The target is a DUF1934 domain-containing protein from Alicyclobacillaceae, and the sequence shown may be only one domain of it.

Target sequence: MCATVTDAKRVPLRWERREFTDSGTVQHNVDCVEAATWTVKQGRHYLRYEEAEGGTFTTLCLDRQELTLVRHGEVTWNCAFRPGHETASTMHAHGLVFGVRVQTKSFEAEFNQEGGRLALSYRLWLNADSEEVQQEVLVIVMFGNFVNQST

The site lies mostly on strands. Its greasy center includes Met91, Ala93, Phe98, Leu124, Leu126 and Val133. Charged residues surround it, among them Arg17, Glu19, Glu74 and Glu131, and a loop presents His94 and Gly95. The binder is a 69-residue minibinder.

Starting binder sequence: MTKSEFLNELFDLILEKIKDDFPEDIVPAIKRHLKSLSIEKKIEAIERYLEYNDDEEAKYLLEKYKSIQ

Folding the sequences together gives this model.
Amino acid sequence: MCATVTDAKRVPLRWERREFTDSGTVQHNVDCVEAATWTVKQGRHYLRYEEAEGGTFTTLCLDRQELTLVRHGEVTWNCAFRPGHETASTMHAHGLVFGVRVQTKSFEAEFNQEGGRLALSYRLWLNADSEEVQQEVLVIVMFGNFVNQST
Amino acid sequence: MTKSEFLNELFDLILEKIKDDFPEDIVPAIKRHLKSLSIEKKIEAIERYLEYNDDEEAKYLLEKYKSIQ
């Protein structure tokens, strides 16, 4: 039996998000991180970085079947994205509490020695007593060599 | 200005103070969620905010809101 532990690397990371609302409006956001810490343990990829404003740290843990997002700081949110499943989480910010439900619709991941790419789509609800807020979201996460593209 | 409008303005004030701590793309959903809350839930949310934040302006405005007949 062989166990493989990969040393951490510092890699660029790009988080691209497109969302659709009830009105059909598309919002497009791109977040770039110059250096995220990338570690591979037992086939799972860990990416850790600090948000640009500081004080908030994000850890992504992903493989071919799941993405877990752990955010700590002024906003604390732990969320899992599992294809074909609905997951529940809670987001805390400044004393405010939001219930979040996510239904992951598609999940495609590709990895190599120099980086990776994850494309996922999901539906998101914020828990409300009297309001059903629903977003359709497409996310593309790229790190390492996948980030440097000319299209 | 109605009492409900006063409360909504107070919520908007709080959101403007903290919005940069959220991912920019989720802020619109948060705003819609907060605007949909019942009056009782809005007050509860502001009170929780004040438990975690030393915000004298928001504290004063909530007390002023509560004093409206």

In this design, helix 2 covered much of the greasy surface, with Ile26 on Met91 and Ile30 on Phe98, while helices 1 and 3 met His94. Structures and outcomes alike were computed, not measured: each effect was judged by how a structure prediction model rated the interface. Each variant was compared with the best design so far, called the reference.

### Arg32Trp, Leu34Glu and Arg48Ala

The first variant changed two residues of helix 2 and one of helix 3. Arg32 lightly touched target Val133 and Gln135, Leu34 grazed Phe98, and the Arg48 side chain hydrogen-bonded to the backbone of Gly95. What the three substitutions did to predicted binding, relative to the reference, was reduce it. The new side chains could not be placed reliably. A likely contributor was the acid at position 34, since a charge suits the neighborhood of Phe98 poorly, but the three effects cannot be separated. The reference stayed as it was.

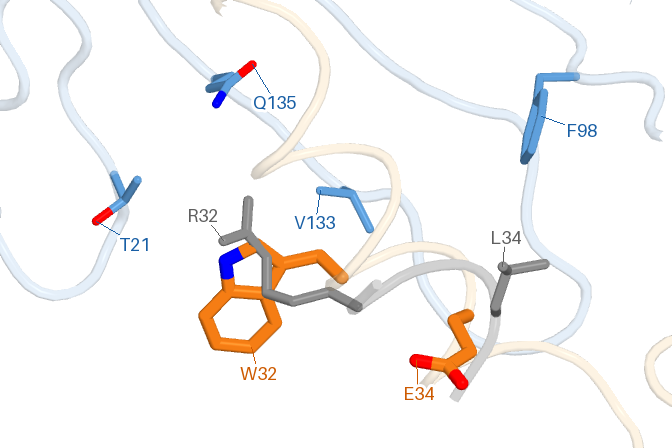
Arg32Trp and Leu34Glu near target Thr21, Phe98, Val133 and Gln135, with the old side chains in gray, the new ones in orange and the target in blue. Each close-up shows one of several predicted models, with close polar atoms joined by dashes; only those that persist from model to model count as bonds in the text.

### Glu24Pro

Glu24, the first residue of helix 2, made only slight contact with target Asn29. Grafting Glu24Pro onto the reference improved its predicted grip on the target. Pro24 touched Asn29 and Asp31, still lightly, and Ile30 now also packed against Leu126. Such small contacts hardly explain the gain; proline's restricted backbone may have favored this helix start. Pro24 was carried forward in the new reference.

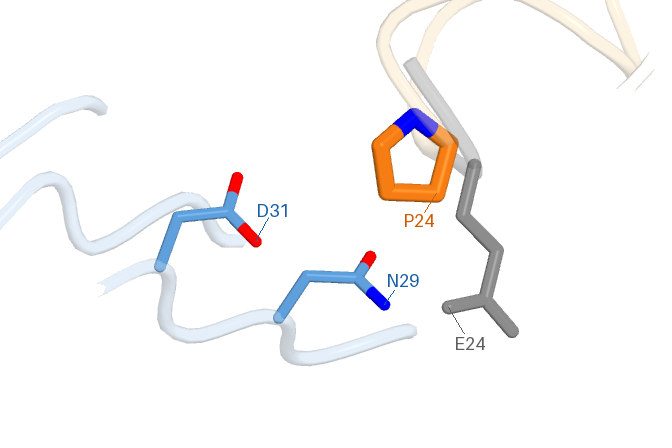
Glu24Pro beside target Asn29 and Asp31.

### Ile18Phe, Arg32Gln and Leu34Glu

Ile18 on helix 1 packed against target His94. On helix 2, the Arg32 side chain hydrogen-bonded to the backbone of Gln134, and Leu34 brushed Phe98. When the triple variant was assessed, the binder was predicted to underperform the reference. None of the replacements had a dependable modelled position. Glu34 again put a charge near Phe98, a plausible but unproven cause, because Phe18 and Gln32 arrived with it. The reference was kept.

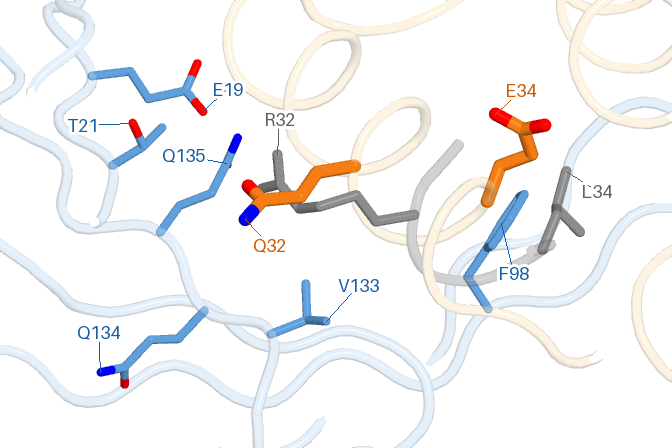
Arg32Gln and Leu34Glu near target Glu19, Thr21, Phe98, Val133, Gln134 and Gln135.

### Asp21Ala, Ser36Phe and Tyr49Met

Asp21 on helix 1 hydrogen-bonded to target His94 but also lay against Glu74, a residue of like charge. Ser36 on helix 2 had no steady contact, and Tyr49 on helix 3 lightly touched His94 and Leu96. Introduced into the reference, the three substitutions produced a large predicted loss in binding. The model gave no trustworthy arrangement for the new residues, so the contacts cannot say which change mattered most. The reference was unchanged.

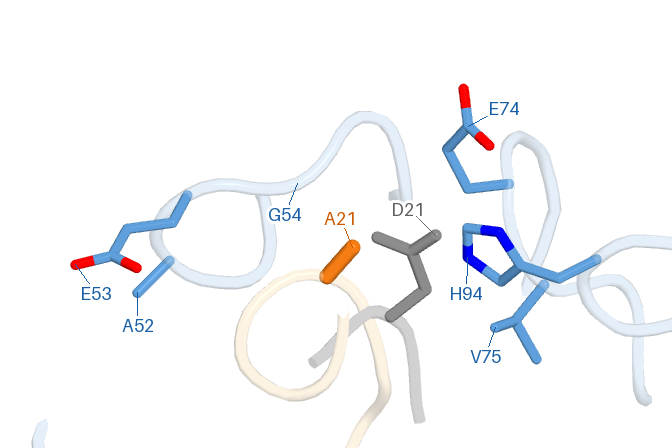
Asp21Ala near target Ala52, Glu53, Gly54, Glu74, Val75 and His94.

### Arg32Gln

This variant tested one earlier substitution alone. The Arg32 side chain hydrogen-bonded to the backbone of target Gln134. What Arg32Gln did to predicted binding, relative to the reference, was essentially nothing. Gln32 kept only a light touch on Gln134, which suggests that the arginine's hydrogen bond contributed little here. Suspicion for the earlier triple variant therefore shifts toward Phe18 and Glu34. Arg32 was retained.

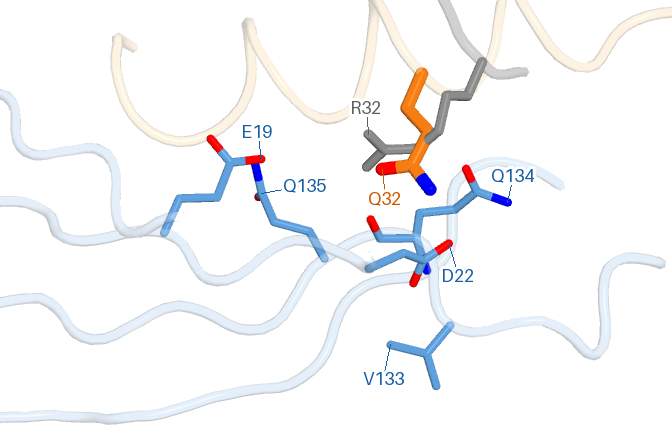
Arg32Gln near target Glu19, Asp22, Val133, Gln134 and Gln135.

### Pro24Thr

Pro24 lightly touched target Asn29 and Asp31. Grafting Pro24Thr onto the reference loosened its predicted grip on the target. Thr24 had no well-defined placement. Threonine is polar but lacks proline's backbone restraint, so the result fits the idea that the restraint helped. Pro24 stayed.

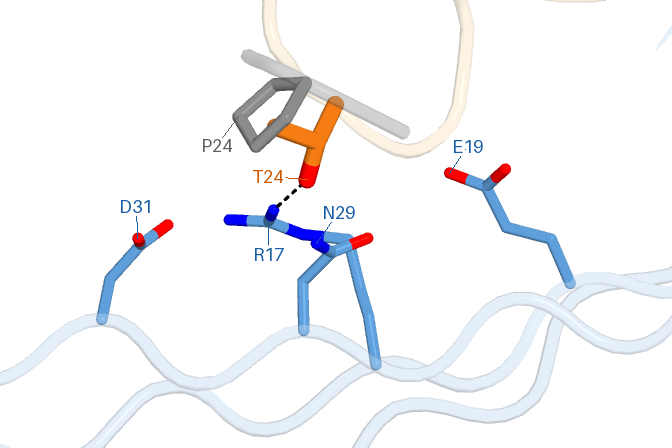
Pro24Thr near target Arg17, Glu19, Asn29 and Asp31.

### Asp21Ser, Pro23Ser and Ile26Met

Asp21 hydrogen-bonded to target His94 while crowding the like-charged Glu74. Pro23, in the loop before helix 2, packed on Arg71, and Ile26 packed on Trp77 and Met91. When this variant was assessed, the binder was predicted to outperform the reference. Ser21 hydrogen-bonded to both Glu74 and His94, Ser23 lightly touched Arg17, and Met26 reached Met91, Leu124 and Leu126. Phe22 lost its packing on Met91 and Phe98, and Ile30 its packing on Leu126. Removing the like charge near Glu74 may have helped, though the gain belongs to the group. All three substitutions were carried forward.

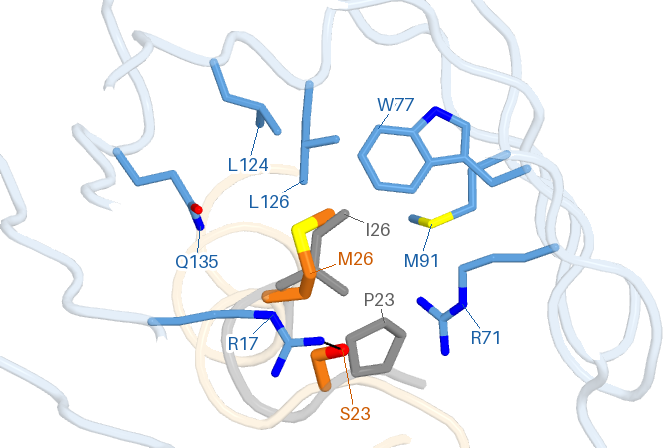
Pro23Ser and Ile26Met near target Arg17, Arg71, Trp77, Met91, Leu124, Leu126 and Gln135.

### Asn53Thr

Asn53, in the loop after helix 3, used its side chain to hydrogen-bond to the backbone of target His94. Introduced into the reference, Asn53Thr produced no net change in predicted binding. Thr53 only grazed His94, while Phe22 gained packing on Phe98 and Asp25 on Gln27. Those gains may have offset the lost hydrogen bond. Asn53 was kept.

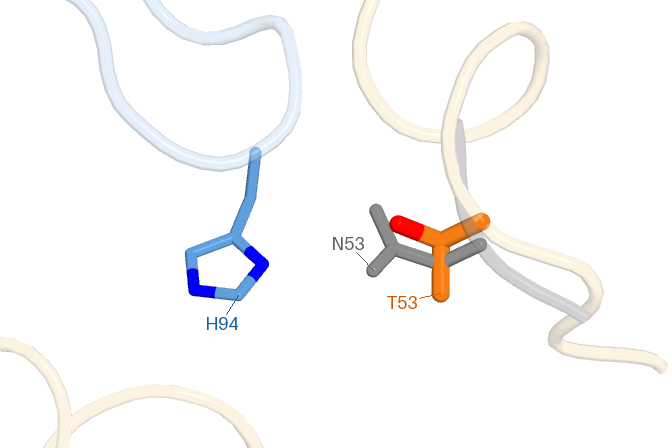
Asn53Thr beside target His94.

### Ala29Leu

Ala29, on helix 2, packed on target Leu126. What Ala29Leu did to predicted binding, relative to the reference, was improve it. Leu29 packed on Leu126, Val133 and Gln135. Phe22 regained Met91, and Arg32 packed on Val133 but lost its hydrogen bond to Gln134. The larger nonpolar side chain probably filled more of the greasy surface. Leu29 entered the new reference.

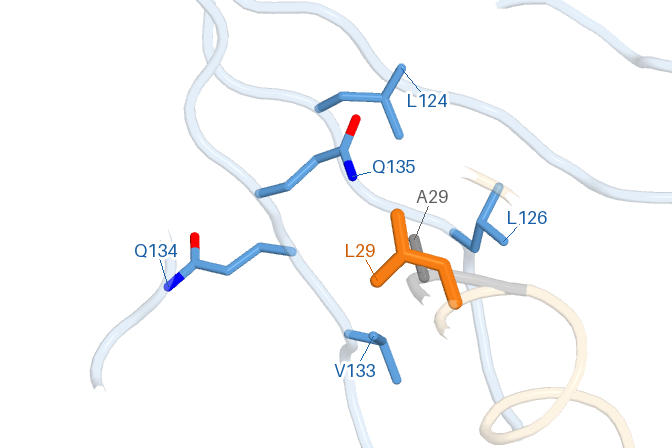
Ala29Leu among target Leu124, Leu126, Val133, Gln134 and Gln135.

### Asp20Ser, Pro24Glu and Leu29Ala

Asp20 on helix 1 slightly touched target Glu53, Pro24 packed on Asn29, and Leu29 covered Leu126, Val133 and Gln135. Grafting these substitutions onto the reference loosened its predicted grip on the target. Ser20 had no steady contact, Glu24 lightly met Gln27, and Ala29 only skimmed Leu126 and Gln134; Arg32 also lost Val133. The smaller side chain at position 29 probably contributed, as the preceding variant suggests, but its share cannot be isolated. None of the three was adopted.

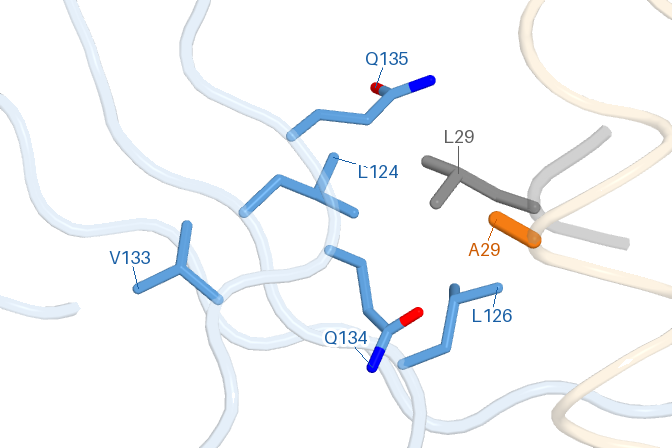
Leu29Ala among target Leu124, Leu126, Val133, Gln134 and Gln135.

### Asp20Lys, Asp25Gly and Arg48Gly

Asp20 lightly touched target Glu53. Asp25, on helix 2, formed a salt bridge with Arg17 but sat against the like-charged Glu19, and its backbone hydrogen-bonded to Gln135. The Arg48 side chain hydrogen-bonded to the backbone of Gly95. When this variant was assessed, the binder was predicted to outperform the reference. Lys20 still touched Glu53, the backbone of Gly25 hydrogen-bonded to Glu19 and Gln135, and Gly48 grazed Gly95. Pro24 lost its packing on Asn29. Relief of repulsion around Glu19 and Glu53 may have outweighed the lost salt bridge, but no single substitution can claim the gain. All three were carried forward.

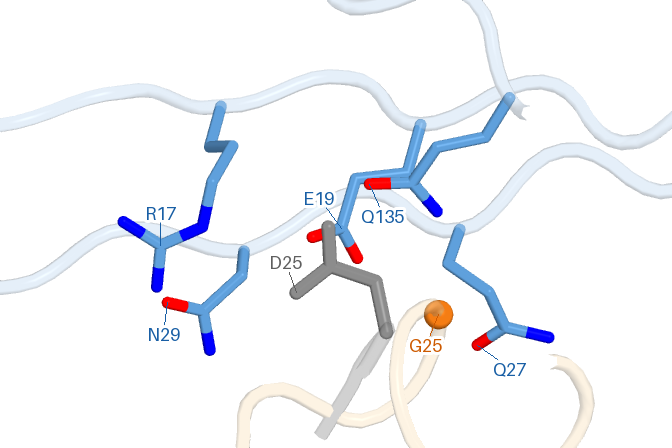
Asp25Gly near target Arg17, Glu19, Gln27, Asn29 and Gln135.

### Tyr52Lys

Tyr52, on helix 3, packed on target His94 and Gly95. Introduced into the reference, Tyr52Lys produced no net change in predicted binding. Lys52 packed on the same two residues, Pro24 regained Asn29, and Arg32 lost Val133. Lysine's long carbon chain may have replaced the ring's contact adequately. Tyr52 was retained.

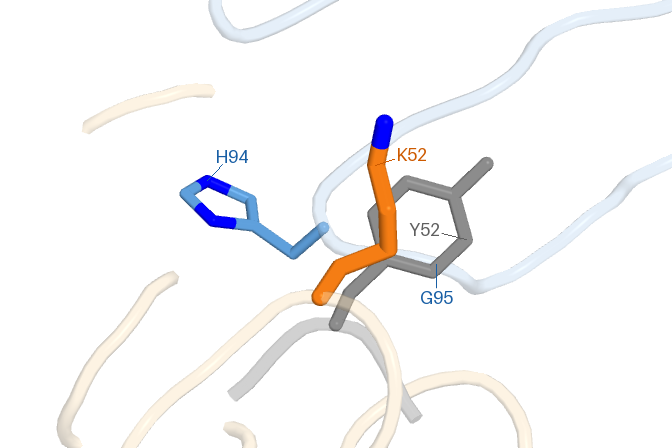
Tyr52Lys against target His94 and Gly95.

### Phe22Leu, Ser23His and Tyr49Glu

Phe22, in the loop before helix 2, packed on target Met91 and Ala93. Its neighbor Ser23 hydrogen-bonded to Glu19, and Tyr49 lightly touched His94, Gly95 and Leu96. What the triple variant did to predicted binding, relative to the reference, was reduce it greatly. No replacement could be positioned with confidence. Leucine is smaller than phenylalanine and lacks its ring, which may have weakened the greasy contact, but the other changes could equally be responsible. The reference stood.

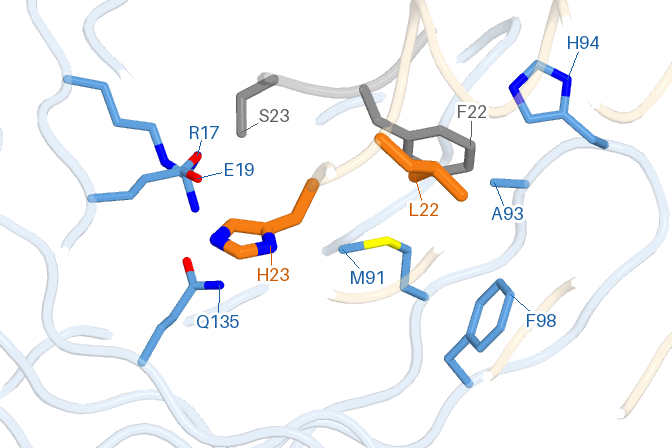
Phe22Leu and Ser23His near target Arg17, Glu19, Met91, Ala93, His94, Phe98 and Gln135.

### Ile30Met, Arg32Lys and Asn53Glu

Ile30 packed on target Phe98. Arg32 formed a salt bridge with Glu131 and packed on Val133, and the Asn53 side chain hydrogen-bonded to the backbone of His94. Grafting the three substitutions onto the reference left its predicted grip on the target unchanged. Met30 packed on Phe98 and Leu126, Lys32 only touched Val133, and Glu53 hydrogen-bonded to His94. Phe22 and Tyr49 also gained packing on His94. These gains may have balanced the lost salt bridge. The reference was not altered.

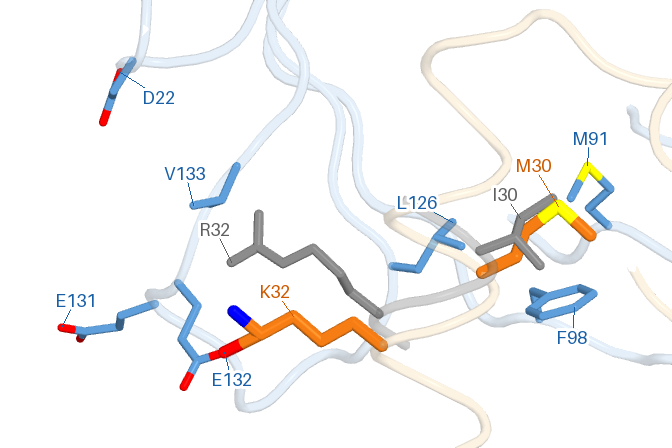
Ile30Met and Arg32Lys near target Asp22, Met91, Phe98, Leu126, Glu131, Glu132 and Val133.

### Ser36Gly, Tyr49Lys and Tyr52Met

Ser36, on helix 2, hydrogen-bonded to target Ser130 and packed on Glu131. Tyr49 lightly touched His94, Gly95 and Leu96, while Tyr52 packed on His94 and Gly95. When this variant was assessed, the binder was predicted to underperform the reference by a wide margin. The new side chains had no reliable modelled contacts. Glycine has no side chain to replace serine's, and both tyrosine rings were gone, but the damage cannot be divided among the three. The reference was kept.

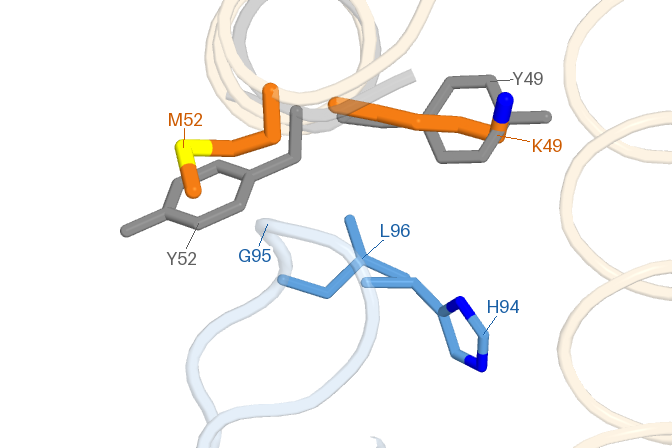
Tyr49Lys and Tyr52Met near target His94, Gly95 and Leu96, with the variant laid onto the earlier design's pose.

### Lys20Tyr, Leu34Ala and Asn53Phe

Lys20 lightly touched target Glu53, Leu34 packed on Phe98, and the Asn53 side chain hydrogen-bonded to the backbone of His94. Introduced into the reference, the three substitutions produced a predicted loss in binding. Tyr20 packed on and hydrogen-bonded to Glu74, and binder residues Phe11 and Phe22 gained packing on Leu96 and Phe98. Ala34 and Phe53, however, held no steady contact. Those two lost contacts may have outweighed the gains. The reference remained in place.

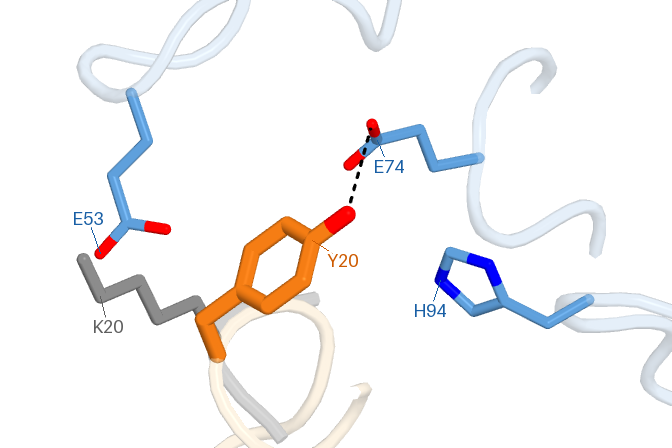
Lys20Tyr near target Glu53, Glu74 and His94.

### Asn53Glu

The Asn53 side chain hydrogen-bonded to the backbone of target His94. What Asn53Glu did to predicted binding, relative to the reference, was essentially nothing. Glu53 hydrogen-bonded to His94, and Tyr49 gained packing there. One polar contact had probably replaced another. Asn53 was retained.

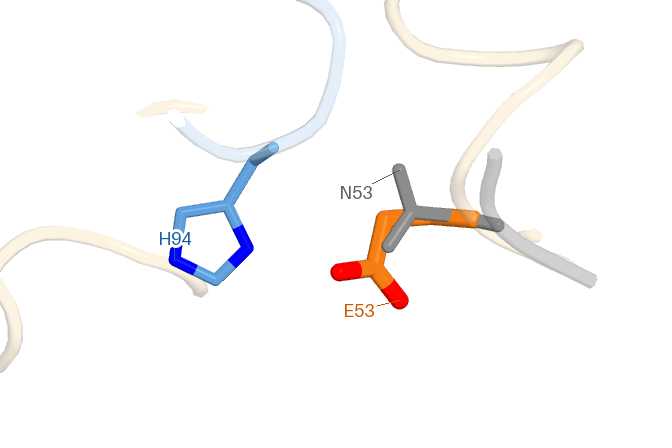
Asn53Glu beside target His94.

### What this target wants from a binder

The best design overall was the reference established by Asp20Lys, Asp25Gly and Arg48Gly, which also carried Glu24Pro, Asp21Ser, Pro23Ser, Ile26Met and Ala29Leu. It was predicted to bind far better than the starting design.

Final binder sequence: MTKSEFLNELFDLILEKIKKSFSPGMVPLIKRHLKSLSIEKKIEAIEGYLEYNDDEEAKYLLEKYKSIQ

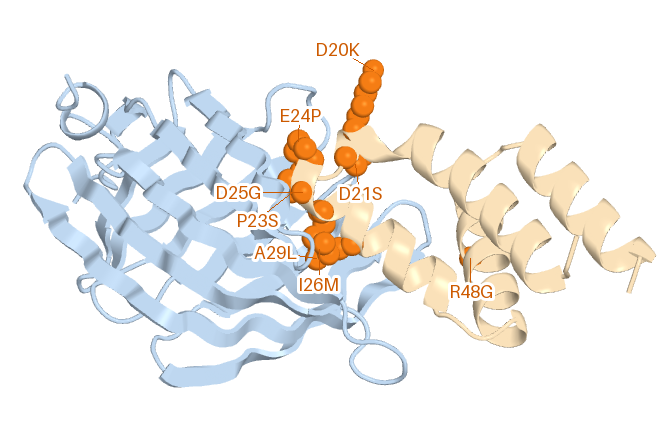
The whole final complex, with the target in pale blue, the binder in pale orange and the side chains changed from the start as orange spheres.

The predictions favor a greasy helix 2. Leucine at position 29 has the clearest support, covering target Val133 and its neighbors better than alanine. Met26, Ile30 and Leu34 extend this surface over Met91, Leu124, Leu126 and Phe98. Methionine at 30 appeared tolerable, while glutamate or alanine at 34 occurred only in losing combinations. Phe22 belongs to the same greasy contact, though its replacement was never tested alone.

Proline suits position 24: the change from glutamate helped, and threonine hurt. Near the target's acids, binder acids look unwise; serine at 21, glycine at 25 and lysine at 20 all arrived in improving groups, so their separate worth is uncertain.

Around His94, position 53 tolerated asparagine, threonine or glutamate, and position 52 accepted tyrosine or lysine. Tyr49 deserves caution: every variant that replaced it lost heavily, always alongside other changes. Ser36 was replaced in two of those same variants, so it too is best kept. Position 32 is more forgiving, since glutamine alone matched arginine despite losing its hydrogen bond.